Walking a three-helix minibinder across a DUF2247 protein, one design at a time

The target is a DUF2247 family protein from Clostridium, and the binder is a 63-residue minibinder. Each design below makes one or more substitutions in the reference, meaning the best design so far, and replaces it only if it is predicted to bind better.

Target sequence: MLLRINELEDAKIKYDWKTLYVALYLDFIDISVLSDYSVKEMSNKLYVDNEFITELAWGGCEFLKEELLAKMPIELGFEEIEKNSIHWNYELRKLRYCMLRFARNTISNNKELLSKVSEIYADVGYPVEMEEFIPYMPPKDGYDPTKYSIEENNLHMIMLLDKFLEEEKKVIAKLTS
Starting binder sequence: MMTIKEALDYVEEHKGLFYDPVAEEILDELREKYGESDEEIEVDEKDPRYVFASLISLLRKER

Modelled complex:
Amino acid sequence: MLLRINELEDAKIKYDWKTLYVALYLDFIDISVLSDYSVKEMSNKLYVDNEFITELAWGGCEFLKEELLAKMPIELGFEEIEKNSIHWNYELRKLRYCMLRFARNTISNNKELLSKVSEIYADVGYPVEMEEFIPYMPPKDGYDPTKYSIEENNLHMIMLLDKFLEEEKKVIAKLTS
Amino acid sequence: MMTIKEALDYVEEHKGLFYDPVAEEILDELREKYGESDEEIEVDEKDPRYVFASLISLLRKER
């Protein structure tokens, strides 16, 4: 699933170049999102003294993914984010929220929504905390799916997804304050 | 306890419970990476979904 700049903005969470670094690394964004963000940065500042940001704003077709990942920490002045580090997992948590929120808000068919959520689950590395609302994973807390219709089970999983999203936003807000 | 090979065979035999293209892709990845492994995994319950969850833990931890 690819996020665009609008999906990141609509999530109403704080994100920055470090979030975009992790997103690009994991193929959650296209290079064009870096260009869009660069344009935003230039529009919000009286003076931008960064040639890399200016070059991104004009278009990303000159850069390869590996080249961008190598340049971003140096040119944007942040410490390289090691895969599976605390900071990596923090940025991944934001991206996971954005993807799940976007799917929840745009897919009205319950079966299609849960299928997309299952794709996101795999894409973000099979986090244990998502298992309870993934159709092919075991239920938790004594829930017995054989006692309910398919539609009732789907609604239960979507209820768990909604609860997860509500709690995730609170956690992310604390981490950014 | 099951070997990874036994667990993959067991889940494959019950894949009718998992008609989901994402789950099938995951099974293919597990077979490719671990299909000839004699290692054992802990299985608390013989429900195919619990066995599959134990197998997914291998992908959760990078090797």
């Amino acid at each position: 699933m690819l996020l665009r700049i609008n999906e990141l903005e609509d999530a109403k969470i704080k994100y920055d170049w470090k979030t975009l670094y992790v997103a690009l690394y994991l193929d959650f964004i296209d290079i064009s999102v870096l260009s869009d963000y660069s344009v935003k940065e230039m529009s919000n500042k009286l003076y931008v003294d960064n040639e890399f940001i200016t070059e991104l704003a004009w278009g990303g077709c000159e850069f390869l993914k590996e080249e961008l990942l190598a340049k971003m920490p140096i040119e944007l002045g942040f410490e390289e984010i090691e895969k599976n580090s605390i900071h990596w997992n923090y940025e991944l948590r934001k991206l996971r929220y954005c993807m799940l929120r976007f799917a929840r808000n745009t897919i009205s068919n319950n079966k299609e929504l849960l299928s997309k959520v299952s794709e996101i689950y795999a894409d973000v590395g099979y986090p244990v905390e998502m298992e309870e609302f993934i159709p092919y994973m075991p239920p938790k807390d004594g829930y017995d799916p054989t006692k309910y219709s398919i539609e009732e089970n789907n609604l239960h999983m979507i209820m768990l997804l909604d609860k997860f999203l509500e709690e995730e936003k609170k956690v992310i807000a604390k981490l950014t304050s | 306890m099951m070997t990874i090979k036994e667990a993959l065979d067991y889940v494959e035999e019950h894949k009718g419970l998992f008609y989901d293209p994402v789950a099938e892709e995951i099974l293919d990845e597990l077979r490719e990476k671990y299909g000839e492994s004699d290692e054992e995994i802990e299985v608390d319950e013989k429900d195919p979904r619990y066995v599959f969850a134990s197998l997914i833990s291998l992908l959760r931890k990078e090797r």

All of this is computed, not measured: the structures are models, and every verdict on binding is a prediction drawn from a modelled interface score.

The starting design leans on a target loop, Tyr136-Met137-Pro138. Binder Phe18, Asp20, Val22, Ala23, Ile26, Arg49 and Phe52 all touch target Tyr136, while Arg49, Tyr50 and Ala53 reach Pro138. Further along helix 3, Ile56 and Leu59 meet target Tyr126. Arg60 hydrogen-bonds to the backbone of Tyr126, touches Val128 and forms a salt bridge with Glu131. Glu62 hydrogen-bonds to Asn84. Val22 also touches Ser118 and Glu119 on a target helix.

The first design combines Phe52Met and Arg60Gln, both in helix 3. Phe52 sits against target Tyr136, and Arg60 holds the salt bridge to Glu131. Predicted binding is reduced, so the reference stays. The model offers no trustworthy placement, so new contacts can't be read. Gln is uncharged and cannot keep the salt bridge, which may contribute.

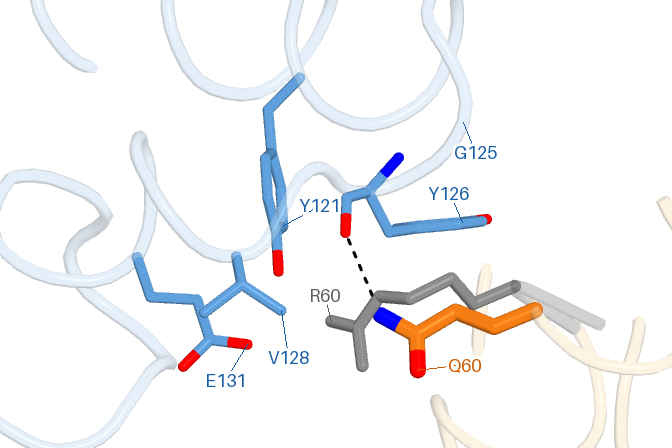
Arg60Gln, with the old side chain in gray, the new one in orange and target residues Tyr121, Gly125, Tyr126, Val128 and Glu131 in blue. In every panel, a dashed line is a polar contact in that particular model; some don't hold up in repeat predictions, and the text doesn't count them.

Next come Phe52Trp and Ile56Ala, again in helix 3. Ile56 fills space between target Tyr126 and Met137, and Phe52 lies on Tyr136. This design underperforms the reference in silico by a wide margin and is dropped. Its pose is too uncertain to interpret, but Ala is much smaller than Ile and probably leaves a gap, while Trp adds bulk next door.

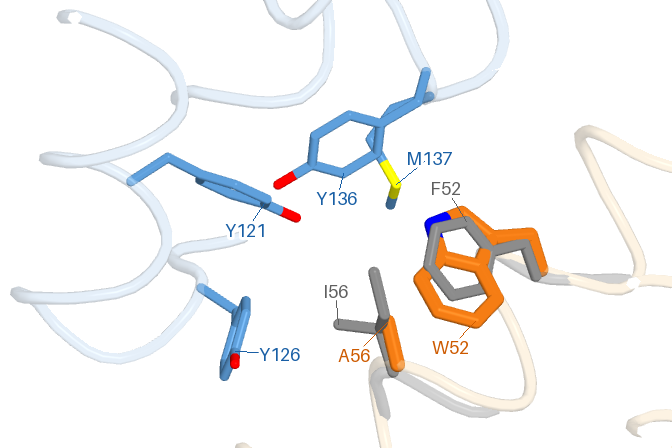
Ile56Ala and Phe52Trp laid onto the earlier design's pose, with target residues Tyr121, Tyr126, Tyr136 and Met137.

The third design carries Ala23Asn and Ile26Thr in helix 2 plus Leu59Val in helix 3. Ala23 touches target Tyr136, Ile26 touches Tyr126 and Tyr136, and Leu59 touches Tyr126. There is a large predicted loss, and the reference holds. The binding mode isn't resolved with confidence. Two of the changes put polar groups against aromatic rings, a likely cost, though the three can't be separated.

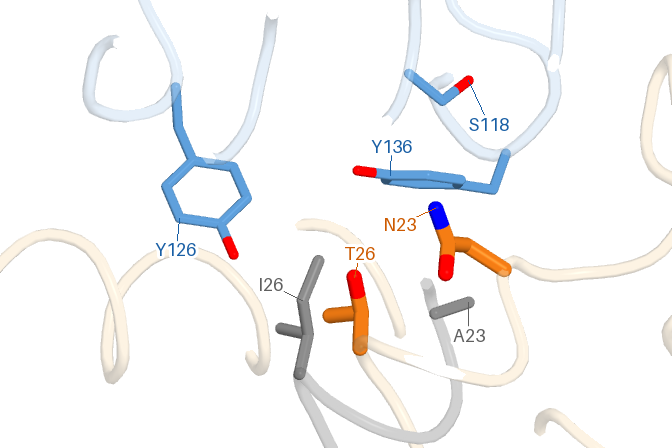
Ile26Thr and Ala23Asn beside target residues Ser118, Tyr126 and Tyr136.

Arg49Ile and Ala53Gly change the part of helix 3 that faces the target loop. Arg49 spans Tyr136, Met137 and Pro138; Ala53 touches the last two. The modelled interaction gets much weaker, and neither substitution is kept. No reliable pose comes out. Gly is known to loosen helices, which may matter here, but the pair doesn't show which change does the damage.

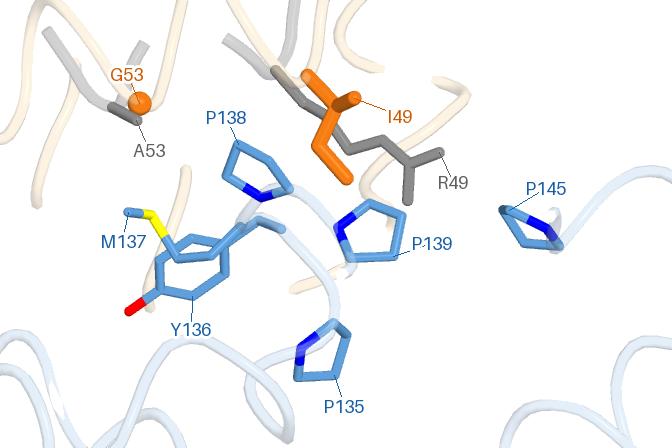
Arg49Ile and Ala53Gly near target residues Pro135, Tyr136, Met137, Pro138, Pro139 and Pro145.

The next design has Val22Thr in helix 2, Asp38Glu in a loop and Ser57Glu in helix 3. Val22 touches target Ser118, Glu119 and Tyr136; the other two positions have no steady contact. Predicted binding is essentially unchanged, and the reference is retained. Thr22 keeps Ser118 and Tyr136 but not Glu119. Thr is close to Val in size, so a small effect there is plausible.

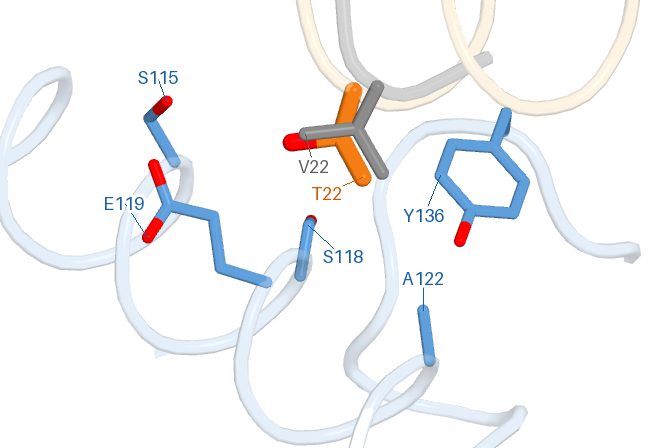
Val22Thr with target residues Ser115, Ser118, Glu119, Ala122 and Tyr136.

Now Ile26Val is paired with Phe52Met. In the reference, Ile26 touches target Tyr126 and Tyr136, and Phe52 touches Tyr136. Predicted binding is improved, and this design becomes the new reference. Val26 keeps Tyr126 only, Met52 stays on Tyr136, and two hydrogen bonds appear: Asp20 to Ser118, and Arg49 to the backbone of Pro135. Slimmer side chains may let the binder settle closer, but the credit is shared.

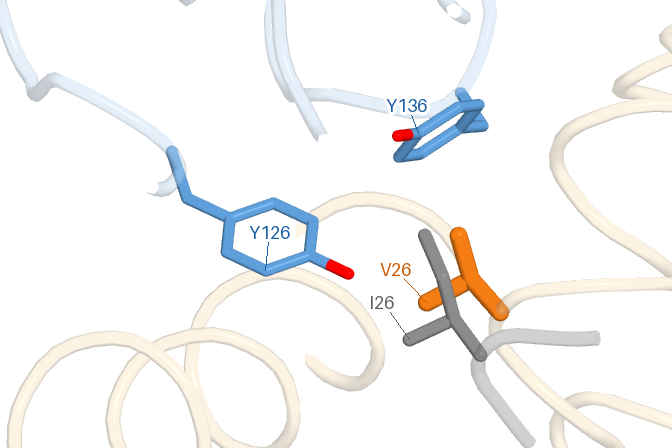
Ile26Val beside target residues Tyr126 and Tyr136.

Three helix 3 substitutions follow: Arg49Phe, Ala53Ser and Ile56Val. Arg49 touches target Tyr136, Met137 and Pro138 and bonds to the Pro135 backbone; Ala53 touches Pro138; Ile56 touches Tyr126, Tyr136 and Met137. The design outperforms the reference in silico and takes its place. Phe49 keeps all three packing partners without the hydrogen bond, Ser53 adds Met137, Val56 holds Tyr126 and Met137, and Asp20 now bonds to Ser115 too. An apolar ring plausibly suits this greasy loop, though no single change can be credited.

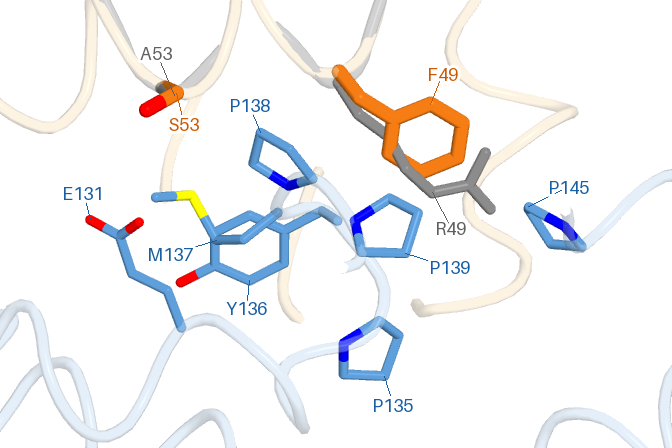
Arg49Phe and Ala53Ser with target residues Glu131, Pro135, Tyr136, Met137, Pro138, Pro139 and Pro145.

Phe18Asp, Asp20Leu and Val56Phe come together next. Phe18 rests on target Tyr136, Asp20 bonds to Ser115 and Ser118 and touches Pro135, and Val56 sits between Tyr126 and Met137. Predicted binding is far weaker, so all three are discarded. The modelled placement is not dependable. The swaps remove an apolar ring from Tyr136 and an acid from two serines, both likely to hurt.

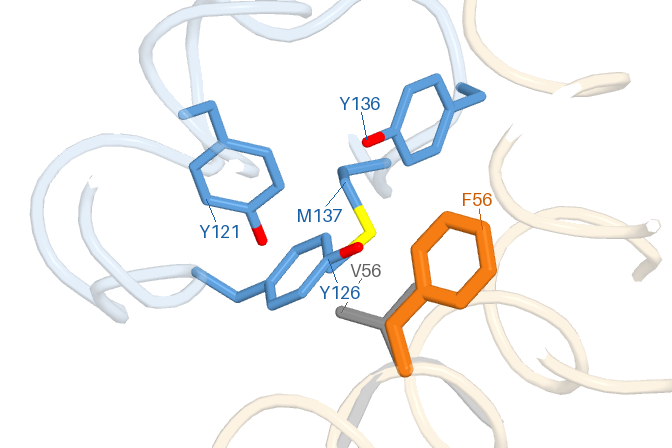
Val56Phe laid onto the earlier design's pose, with target residues Tyr121, Tyr126, Tyr136 and Met137.

Phe49Met and Leu59Val are tried on helix 3. Phe49 covers target Tyr136, Met137 and Pro138, and Leu59 covers Tyr126. The result is a large predicted loss, leaving the reference in place. Oddly, Met49 keeps its contacts and adds Pro139, and Val59 still touches Tyr126. What disappears lies elsewhere: Tyr19 on Ile150, Asp20 to Ser115, Val26 on Tyr136. The pair may shift how the binder sits, but the local contacts don't explain it.

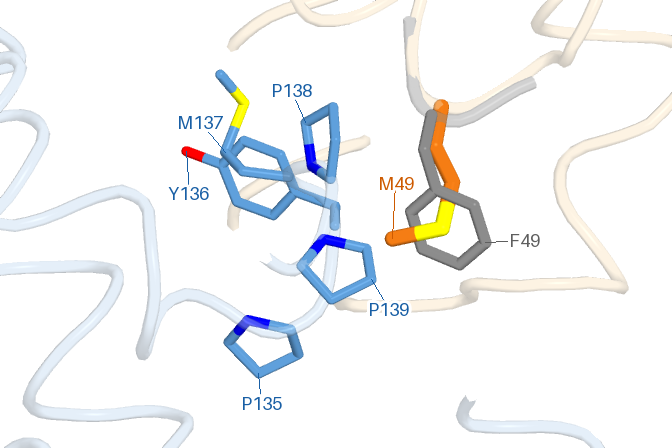
Phe49Met with target residues Pro135, Tyr136, Met137, Pro138 and Pro139.

Another triple joins Asp20Trp, Ala23Leu and Phe49Trp. Asp20 bonds to target Ser115 and Ser118, Ala23 touches Tyr136, and Phe49 covers Tyr136, Met137 and Pro138. The design falls far short of the reference in predicted binding and is rejected. Trp20 touches Leu114 and Pro135, Leu23 has only marginal contact with Tyr136, and Trp49 swaps Tyr136 for Pro139, while Val22 picks up Tyr136. All three side chains are bulkier, so crowding is a fair guess, alongside the lost serine bonds.

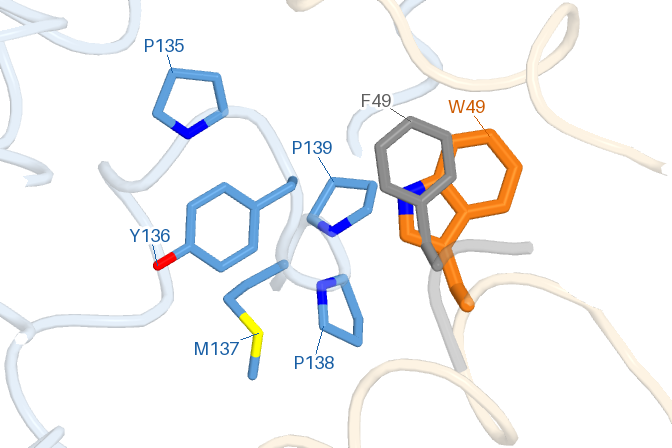
Phe49Trp with target residues Pro135, Tyr136, Met137, Pro138 and Pro139.

Phe49Glu is made alone, at the position facing target Tyr136, Met137 and Pro138. Predicted binding is weaker, and Phe49 remains in the reference. Glu49 still touches Met137 and Pro138 but loses Tyr136. With nothing else changed, the loss belongs to this swap; a charged side chain is probably a poor match for such an apolar patch.

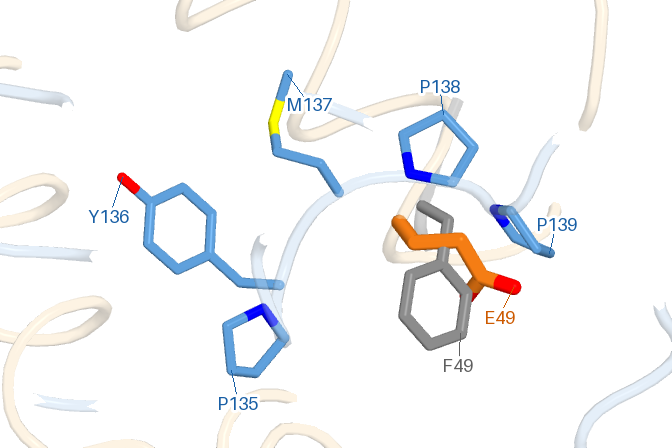
Phe49Glu with target residues Pro135, Tyr136, Met137, Pro138 and Pro139.

Glu45Pro is also a lone substitution, in the loop before helix 3, where Glu45 has no steady contact with the target. It brings a predicted gain and is carried forward. Pro45 makes no steady contact either, so the interface doesn't explain the result. Proline restricts the backbone, and a stiffer loop is one possible reason.

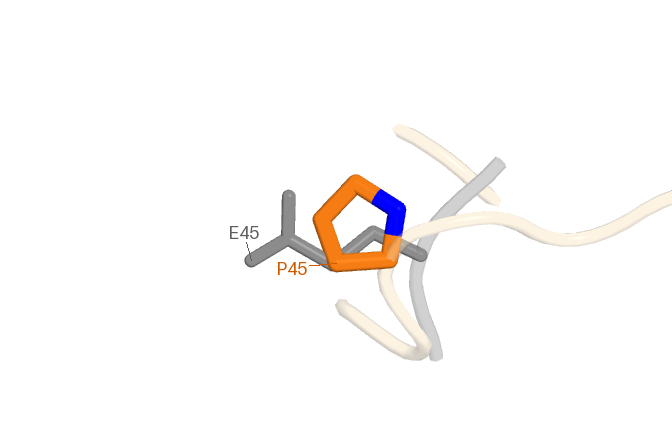
Glu45Pro, where no target residue is close enough to be drawn.

Tyr50Ser and Arg60Glu go in together. Tyr50 touches target Pro138; Arg60 bonds to the Tyr126 backbone, touches Val128 and pairs with Glu131. The modelled interaction gets drastically weaker, and the reference stands. The pose can't be trusted in detail, but Glu60 would bring negative charge towards target Glu131, where repulsion is expected.

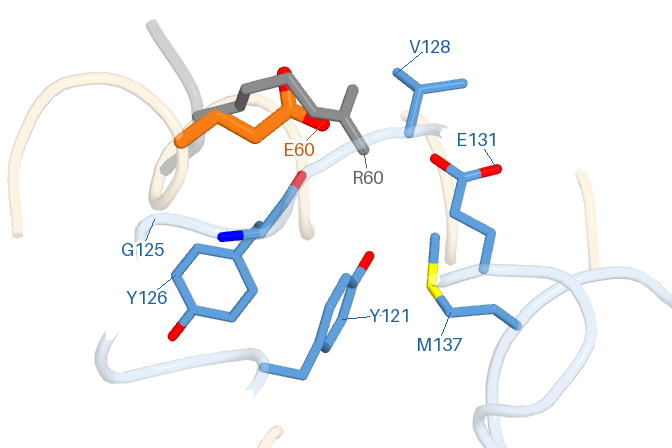
Arg60Glu with target residues Tyr121, Gly125, Tyr126, Val128, Glu131 and Met137.

Phe18Thr and Arg63Thr change the end of helix 1 and the end of the chain. Phe18 lies on target Tyr136, and Arg63 touches Gly125. Predicted binding drops sharply, so both are set aside. Thr18 scarcely reaches Tyr136, and Tyr19–Ile150 and Asp20–Ser115 vanish. Thr63 keeps Gly125, and its backbone gains a hydrogen bond to Asn84. Losing the large ring at 18 is the likelier problem, though the pair doesn't prove it.

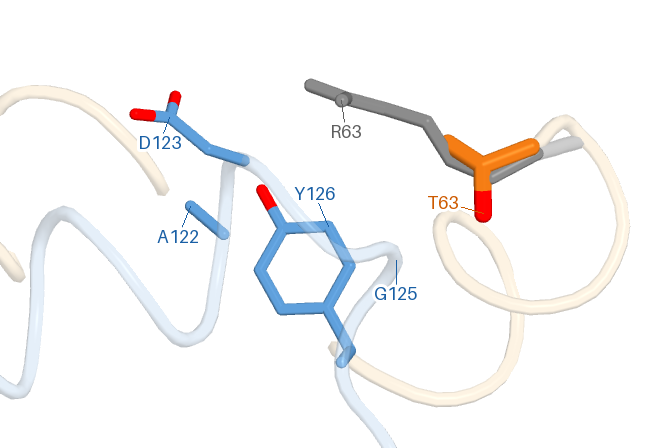
Arg63Thr with target residues Ala122, Asp123, Gly125 and Tyr126.

Ala23Thr stands alone in helix 2, where Ala23 touches target Tyr136. It causes a large predicted loss, and Ala23 is kept. Thr23 still touches Tyr136, but Asp20 loses its hydrogen bonds to both Ser115 and Ser118. The larger side chain may push the binder out of register.

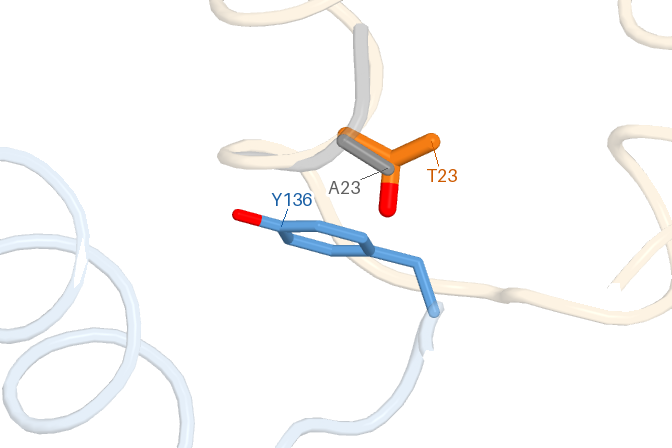
Ala23Thr beside target residue Tyr136.

Tyr19Phe, Tyr50Val and Leu59Phe form the next set. Tyr19 touches target Ile150, Tyr50 touches Pro138, and Leu59 touches Tyr126. This one does much worse than the reference in predicted binding and goes no further. Phe19 and Phe59 keep their partners, but Val50 has little hold on Pro138, and Asp20–Ser115 and Arg63–Gly125 are lost. Val is smaller than Tyr and lacks its ring, which may cost cover over the proline.

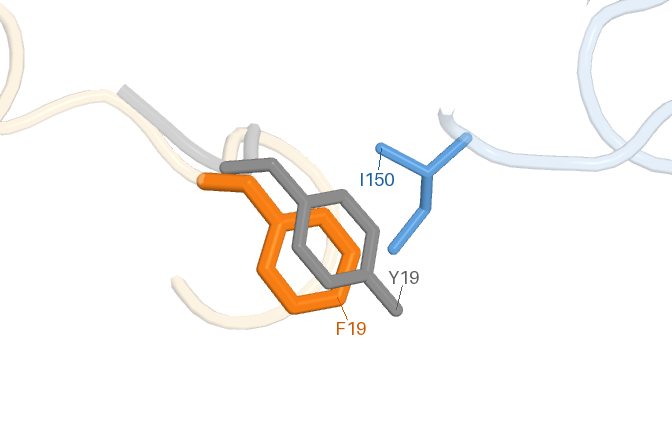
Tyr19Phe beside target residue Ile150.

Phe49His and Met52Val alter neighbouring side chains over the target loop. Phe49 covers Tyr136, Met137 and Pro138, and Met52 touches Tyr136. Predicted binding is greatly reduced, and the reference survives. His49 keeps only Pro138, and Val52 has faint contact with Tyr136 and Met137. Tyr19 trades Ile150 for Pro145, and Asp20 loses both serines. Smaller, and in one case more polar, side chains probably cover the loop less well.

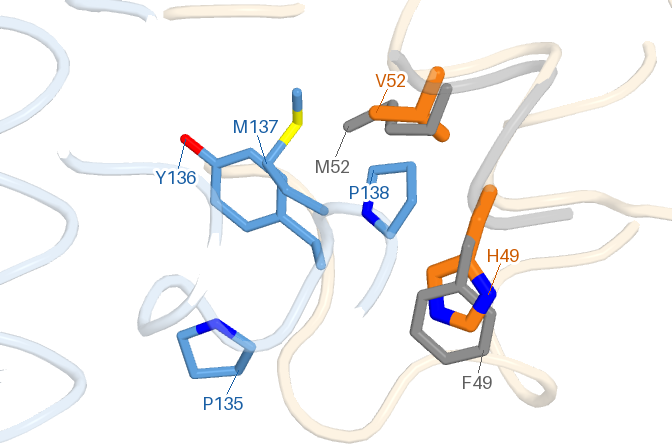
Phe49His and Met52Val with target residues Pro135, Tyr136, Met137 and Pro138.

Phe49Lys and Arg60Leu are combined next. Phe49 covers the same three loop residues, and Arg60 bonds to the Tyr126 backbone and pairs with Glu131. The outcome is a steep predicted loss, with nothing carried over. No firm pose emerges. Leu60 cannot form a salt bridge, and Lys49 puts charge over an apolar patch; either could contribute.

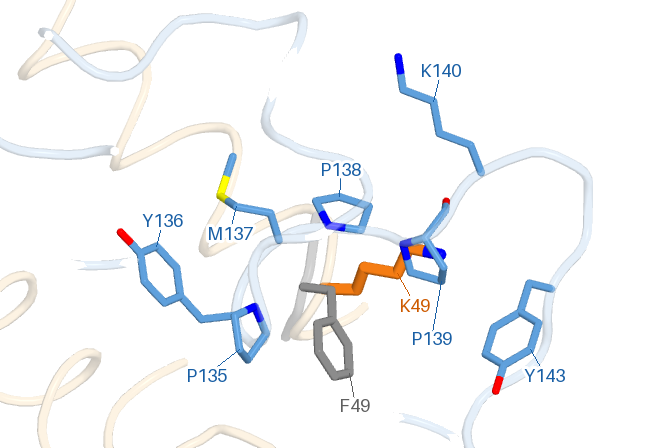
Phe49Lys laid onto the earlier design's pose, with target residues Pro135, Tyr136, Met137, Pro138, Pro139, Lys140 and Tyr143.

Finally, Val22Gln in helix 2 meets Arg63Gln at the chain end. Val22 touches target Ser115, Ser118 and Glu119; Arg63 touches Gly125. Predicted binding is stronger, and the design becomes the reference. Gln22 keeps Ser118 and Glu119, Pro21 now touches Ser115, and Gln63 keeps Gly125 while its backbone bonds to Asn84. Polar Gln plausibly suits the polar helix surface near 22, but the pair shares the credit.

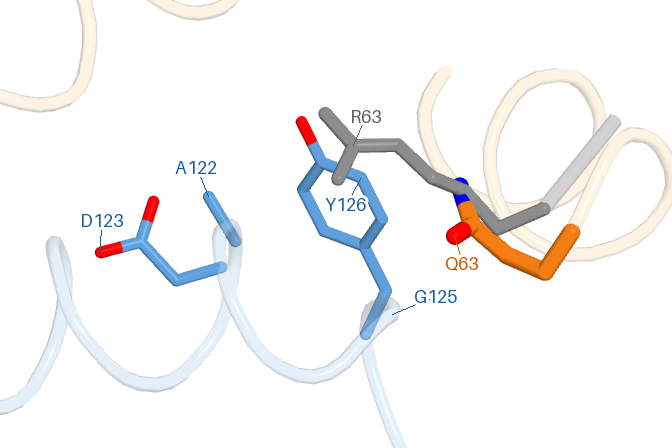
Arg63Gln with target residues Ala122, Asp123, Gly125 and Tyr126.

That last design is the overall best, with a confident modelled interface and a large predicted gain over the start.

Final binder sequence: MMTIKEALDYVEEHKGLFYDPQAEEVLDELREKYGESDEEIEVDPKDPFYVMSSLVSLLRKEQ

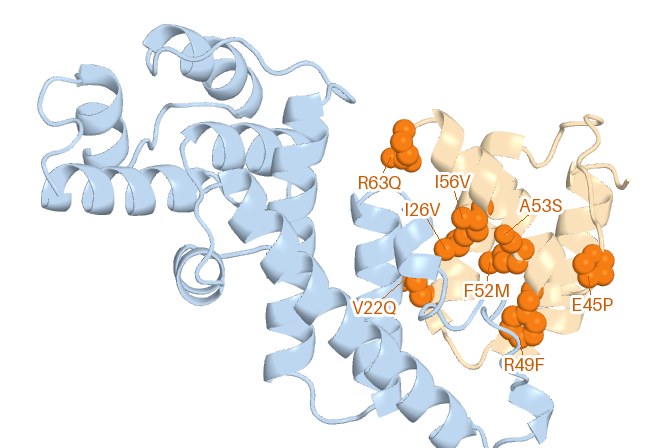
The whole final complex, with the target in pale blue, the binder in pale orange and the side chains that differ from the start as orange spheres.

What does this target want from a binder? The predictions favor apolar cover over the loop Tyr136-Met137-Pro138. Position 49 does best with Phe: Glu is worse on its own, and Ile, Met, Trp, His and Lys all appear in losing combinations. Phe18 and Tyr50 look worth keeping, and Met serves at 52, though every swap there was made in company. Position 23 should stay small, since Ala23Thr alone is costly. Val works at 26 and 56, Ser is tolerated at 53, and Leu59 is the safe choice against Tyr126.

Two polar anchors matter as well. Arg60 answers target Glu131, and every design that replaces it loses, always alongside another change. Asp20 faces Ser115 and Ser118, and those bonds often vanish in losing designs. Position 22 is forgiving, accepting Val, Thr or Gln, and Gln63 fits the winning pair. Pro45 helps without touching the target. The things to avoid are charge at 49, added bulk at 23, and the loss of positive charge at 60, the last with less certainty because it was never tested alone.